The target is a transcriptional regulator from Gammaproteobacteria, possibly one domain of it.

Target sequence: MTQSVQQQRISKALKKVWKGLTVQQRGEAATAAGTSVEYLRQVLACGRSPGAPMAKSIEKALGGQVTRQQLRPDIFDGDFEPAAPKAQAKEGAK

Starting nanobody, numbered sequentially along the chain: DVQLVESGGGLVQPGGSLRLSCAASESISNVLLMAWYRQGPGEQRELVAVIFSMGTTNYADSVKGRFTISRDNAKNMVYLLMSNLRPEDTAVYYCNRGNEEPWGQGTQVTVSS

Predicted complex (target, then binder):
Amino acid sequence: MTQSVQQQRISKALKKVWKGLTVQQRGEAATAAGTSVEYLRQVLACGRSPGAPMAKSIEKALGGQVTRQQLRPDIFDGDFEPAAPKAQAKEGAK
Amino acid sequence: DVQLVESGGGLVQPGGSLRLSCAASESISNVLLMAWYRQGPGEQRELVAVIFSMGTTNYADSVKGRFTISRDNAKNMVYLLMSNLRPEDTAVYYCNRGNEEPWGQGTQVTVSS
């Protein structure tokens, strides 16, 4: 169960975001992500790993307050781009 | 998708104020979240403020207490009122509906004496 220092930092950051959301904001975010408030709590506060599509949906629903790289670093770490939007990458970036 | 046009940026002295505007090409009344982001020179785009459909807001720690996000669904507008501006607030500011393509051109804010 003891995780790397990086995993501990990610878990702490996600929990901080969860604690900073009001009950109403939690409901709105869950609805926007297409999930339940309880599932969102498990992901943000309890370390549950979402699938890649759900990680993207949660990021969008919270406006980037959490990122897909934080939620699934095993999947998205190699996809990180410095500062540039992802749609720009379709024009020739690898 | 909705076209978003940012405006209202400019050169301002430290301690000054600006109001940024974001005009949407289509109705935003059904958009669950609108947000402002900014990107400084050589930096990654960062979240500044969000406003949820029910009107509740959240802010990055660096701007809390100085910036106010609002939305006017009837006019399809989102605003960012910036006060007590600092040189570190210098950036191109973007509005978006959830950190999602496409991004607008942005509006430049420069805080310098």

All structures and binding effects here are computed estimates that experiments would have to confirm.

## Trial 1: F52Y and G98L

The variant evaluated carried F52Y and G98L, and it was a looser predicted binder than the reference (the best design so far, here the starting nanobody). F52 in CDR2 had rested against target Q25 and E28, while G98 in CDR3 had grazed target K60 and G63. An added hydroxyl or leucine's bulk may have fitted poorly, but the variant could not be placed reliably.

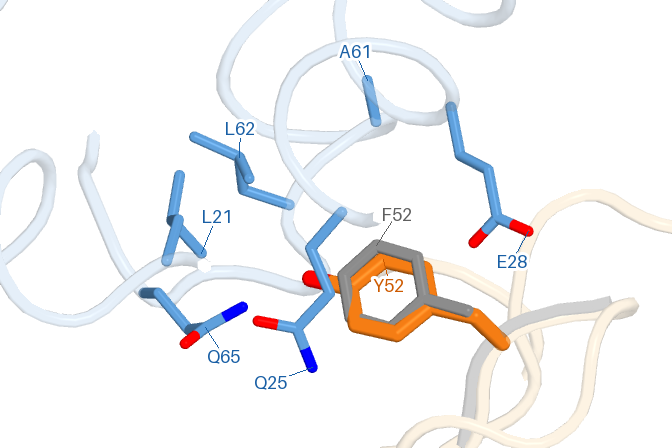
F52Y near target Q25, E28 and L62, overlaid on the reference pose, with the old side chain gray, the new one orange and target residues blue. Dashes in these pictures mark polar contacts in a single prediction; the text counts only contacts that most of the models share.

## Trial 2: T56P and G98K

Summary for T56P with G98K: a predicted setback. T56 in CDR2 had hydrogen-bonded to target Q25, which proline's side chain cannot do, and lysine at 98 may have been repelled by target K60. With no dependable pose, neither explanation could be checked.

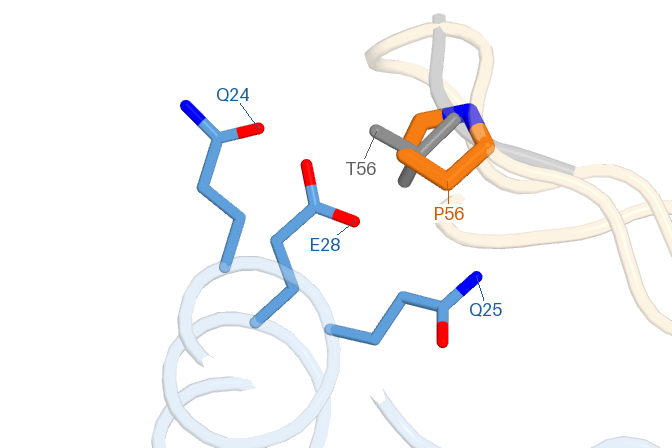
T56P with target Q24, Q25 and E28.

## Trial 3: S53D and G98D

The short version for S53D with G98D: likely worse binding in the prediction. S53 in CDR2 had hydrogen-bonded to target E28, so aspartate plausibly replaced that bond with repulsion. D98 might have suited target K60, but no clear binding arrangement emerged.

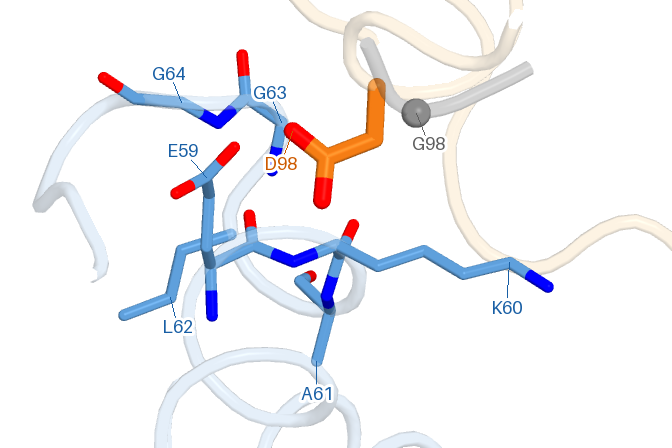
G98D near target E59, K60 and G63, overlaid on the reference pose.

## Trial 4: L32E

For the L32E variant, the modelled interface bound better, and it became the reference. Position 32 in CDR1 lay against target A32 both before and after. The pose shifted, and binder F52 gained packing against target L62. That hydrophobic contact may have helped, since the glutamate itself found no new partner.

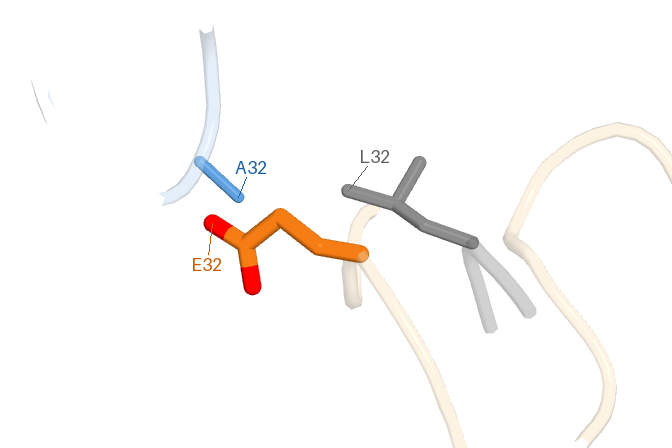
L32E beside target A32.

## Trial 5: V50E and G98A

Predicted engagement of the target by the V50E/G98A variant waned sharply. V50 in CDR2 had leaned on target Q65, and G98 had brushed target E59, K60 and G63. Burying a charge at 50 could be costly, as could losing glycine's flexibility at 98. The pose was too uncertain to tell.

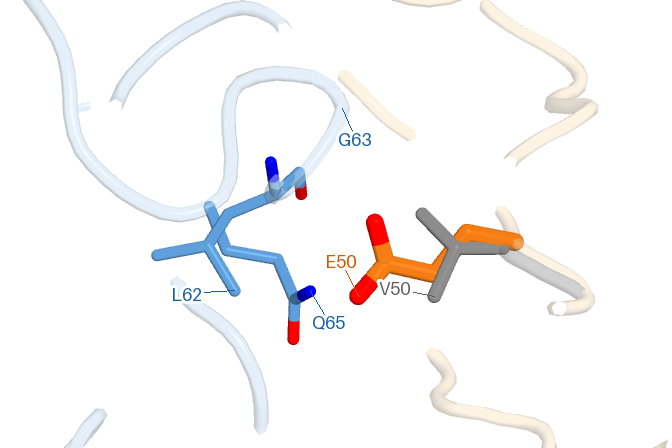
V50E near target L62, G63 and Q65, overlaid on the reference pose.

## Trial 6: L33P and E100T

Evaluating L33P with E100T gave a tighter predicted binder, which became the reference. In CDR1, L33 had touched target L62 and G63, and proline also reached target A61. In CDR3, T100 gave up glutamate's salt bridge to target K60, but binder E32 formed one as the pose moved.

Binder V50 also gained contact with target G63, while binder S53 lost its hydrogen bond to target E28. Proline's compact ring may have seated the loop more snugly, though the two substitutions were not separated.

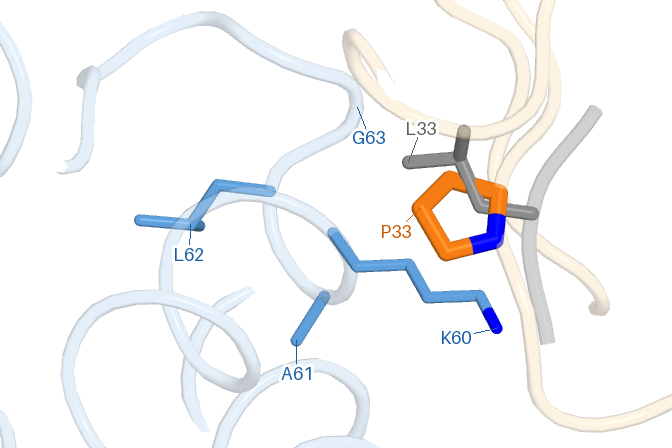
L33P with target K60, A61, L62 and G63.

## Trial 7: P33L and N58D

Summary for P33L with N58D: a large predicted setback, with no trustworthy pose. Leucine removed the ring lying on target A61, L62 and G63. N58 in CDR2 had hydrogen-bonded to target Q25 and Q65, and aspartate lacks its donor group. Either loss could have mattered.

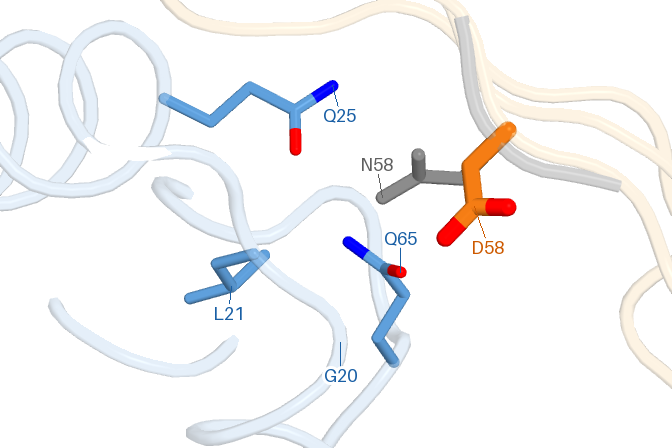
N58D near target Q25 and Q65, overlaid on the reference pose.

## Trial 8: V50A and T56R

The short version for V50A with T56R: much worse predicted binding. Alanine shortened a side chain that had covered target G63 and Q65, while arginine replaced the small hydroxyl partner of target Q25. A gap or crowding was plausible, but the complex could not be modelled with confidence.

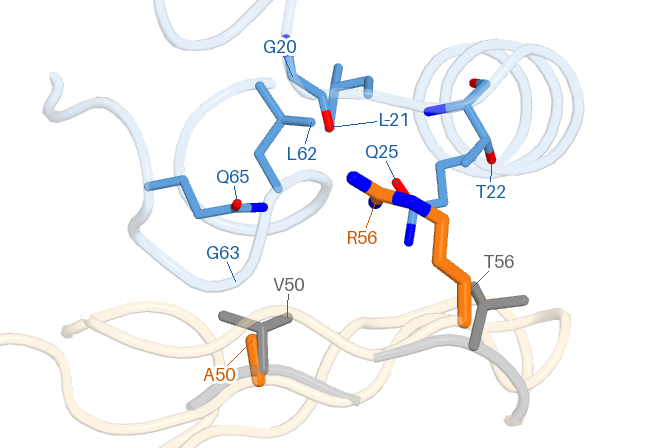
V50A and T56R near target Q25, G63 and Q65, overlaid on the reference pose.

## Trial 9: F52N and G98N

For the F52N/G98N variant, the predicted interface bound far worse, and its placement was uncertain. Asparagine offered much less packing surface than the F52 ring had presented to target Q25. At 98, it added a side chain where glycine had only skimmed target E59, K60, G63 and G64.

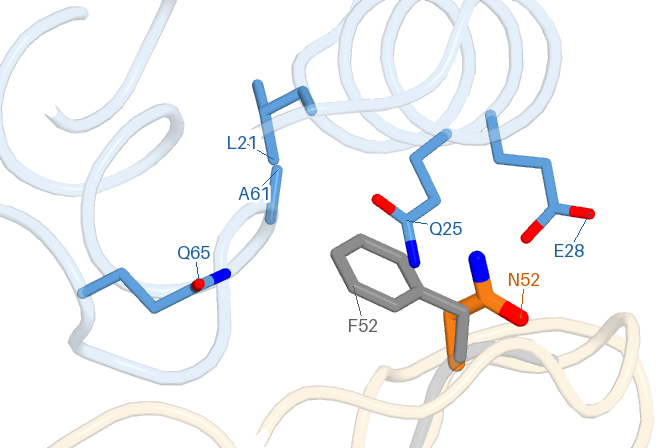
F52N near target L21, Q25 and E28, overlaid on the reference pose.

## Trial 10: P33V and T56I

Modelled engagement by the P33V/T56I variant fell steeply, leaving no credible pose. Valine lacked the backbone constraint of the proline on target A61, L62 and G63. Isoleucine kept threonine's branching but lost the hydroxyl for target Q25. Being hydrophobic was apparently not enough at one or both positions.

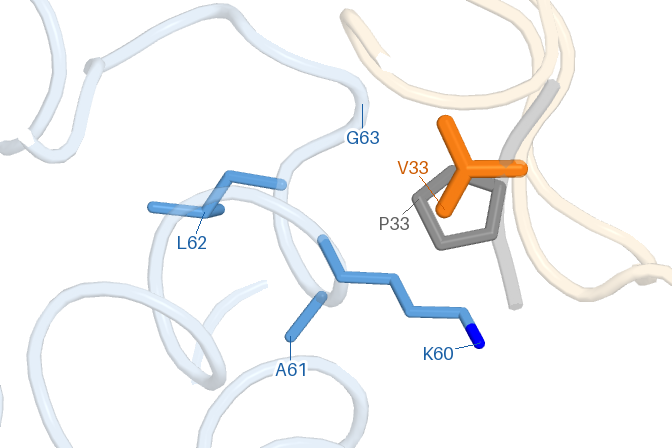
P33V with target K60, A61, L62 and G63.

## Trial 11: F52K and S53H

The pair under evaluation was F52K with S53H, and it gave a far looser predicted binder. F52 had lain against target Q25, and S53 had only lightly touched target E28. Lysine might have paired with that glutamate, but no reliable pose appeared. Losing the phenyl ring or enlarging 53 may have outweighed any attraction.

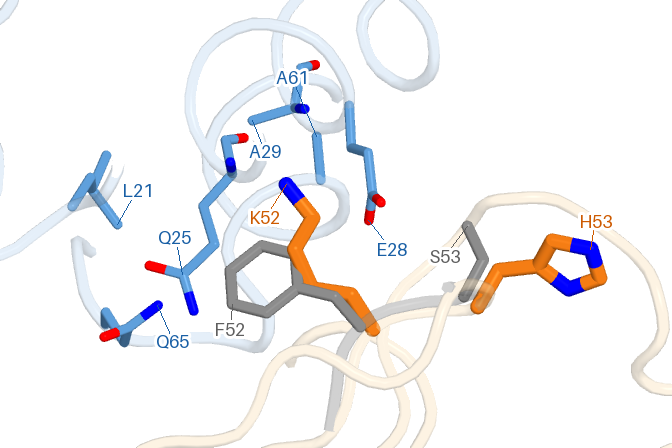
F52K and S53H near target Q25 and E28, overlaid on the reference pose.

## Trial 12: M54I

Summary for M54I: a predicted setback. M54 in CDR2 had rested on target E28. Isoleucine kept that contact, reached target Q24 and added a backbone hydrogen bond to E28. Binder F52 and S53 also gained contacts with target E28, and binder V31 with target A32. These gains did not explain the poorer outcome.

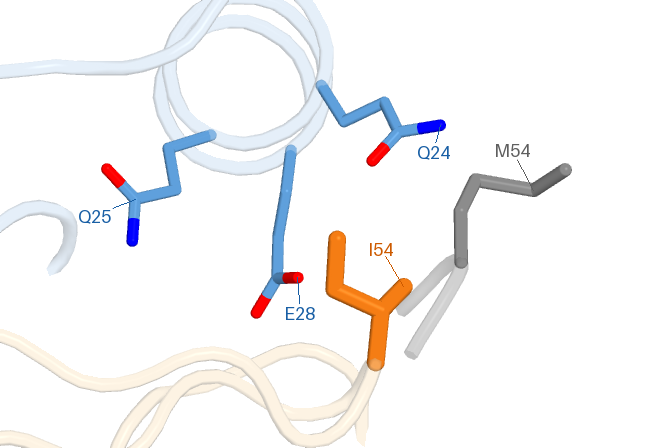
M54I with target Q24, Q25 and E28.

## Trial 13: E32L and M54R

The short version for E32L with M54R: likely better binding as modelled, and a new reference. The pose shifted, and the restored L32 lay against target K60 without glutamate's salt bridge. R54 lay against target E28, as methionine had. Its positive charge may have suited that acidic neighbour, but no salt bridge appeared, and neither substitution could be credited alone.

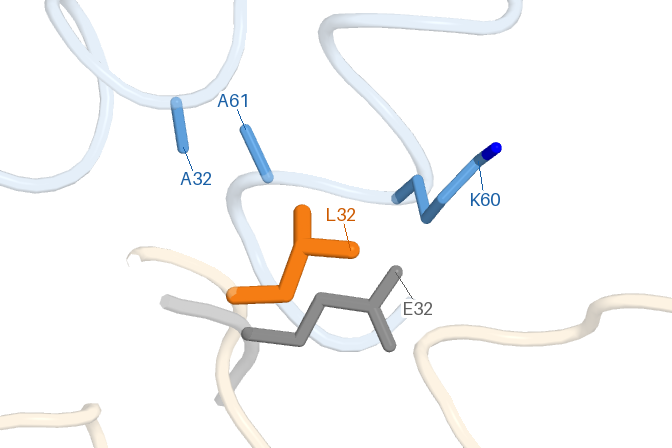
E32L with target A32, K60 and A61.

## Trial 14: V31L

For the V31L variant, the predicted interface bound about the same, so V31 stayed. Both side chains touched target A32 from CDR1. The pose moved, but the larger leucine found no additional partner.

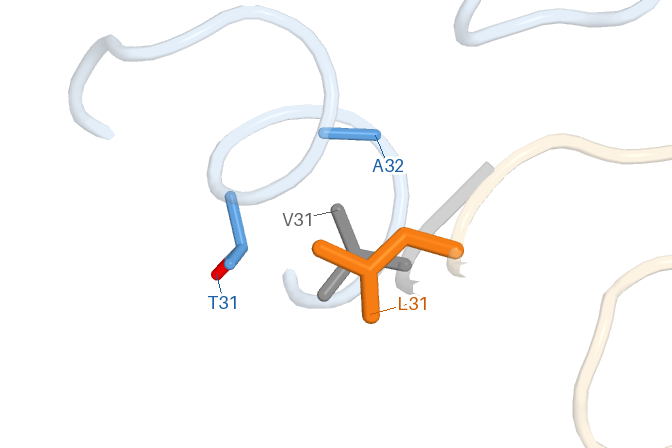
V31L beside target T31 and A32.

## Trial 15: F52L

Computed engagement by the F52L variant dropped sharply, with no dependable pose. F52 had spanned target Q25, E28 and L62. Since this substitution came alone and kept the position hydrophobic, the ring's size and flat shape probably mattered.

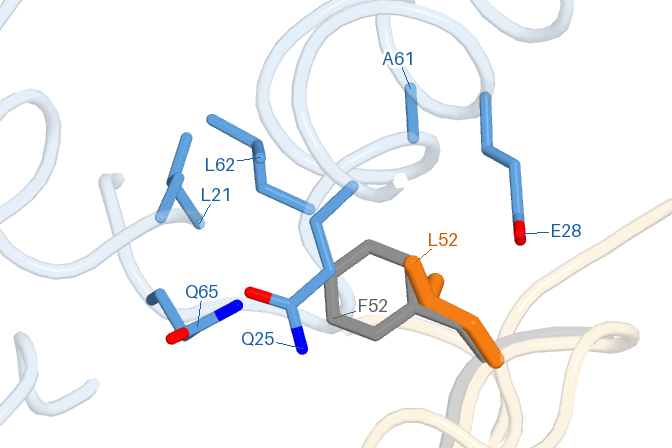
F52L near target Q25, E28 and L62, overlaid on the reference pose.

## Trial 16: P33L

Evaluated alone, P33L gave a far looser predicted binder that could not be placed reliably. The proline's fit against target A61, L62 and G63 therefore appeared important, and its loss might have accounted for trial 7. The starting nanobody had accommodated leucine here, so the preference seemed to depend on the other substitutions or the shifted pose.

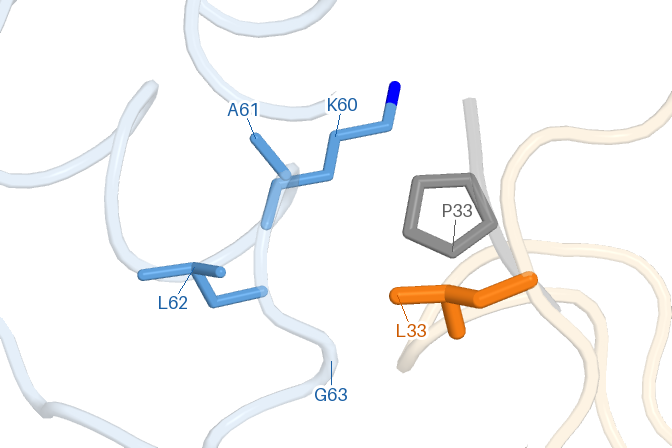
P33L with target K60, A61, L62 and G63.

## Overall best design

The best design came from trial 13 and differed from the start by L33P, M54R and E100T. Its predicted binding was far better than the start's, and its interface was modelled with moderate confidence.

Final sequence: DVQLVESGGGLVQPGGSLRLSCAASESISNVLPMAWYRQGPGEQRELVAVIFSRGTTNYADSVKGRFTISRDNAKNMVYLLMSNLRPEDTAVYYCNRGNTEPWGQGTQVTVSS

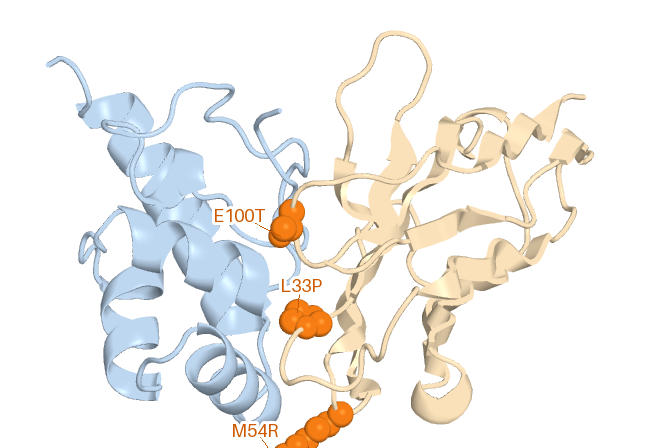
The final complex, with the target pale blue, the binder pale orange and side chains that differ from the start as orange spheres.

## What the target wants

The predictions favored close packing over the target's A61–G63 stretch and its Q25/E28 helix face. The clearest preferences, each supported by a lone substitution, were for binder proline at 33, on the former, and phenylalanine at 52, bridging the two.

Around them, the favored design used binder V50 and L47 against target Q65, and the hydroxyl of binder Y37 for the backbone of target G63. Small polar side chains at binder 56 and 58 hydrogen-bonded to target Q25, with 58 also reaching Q65, while binder N99 bonded to target E59. Long, flexible methionine or arginine suited binder 54, against target E28. Binder 31 accepted valine or leucine, 32 accepted leucine or glutamate, and a salt bridge to target K60 appeared dispensable.

The predictions argued against replacing P33 or F52 in this design, and against isoleucine at 54. Every variant altering V50, S53, T56, N58 or G98 also fared worse, although those substitutions always came in pairs, so the case for keeping each is less certain.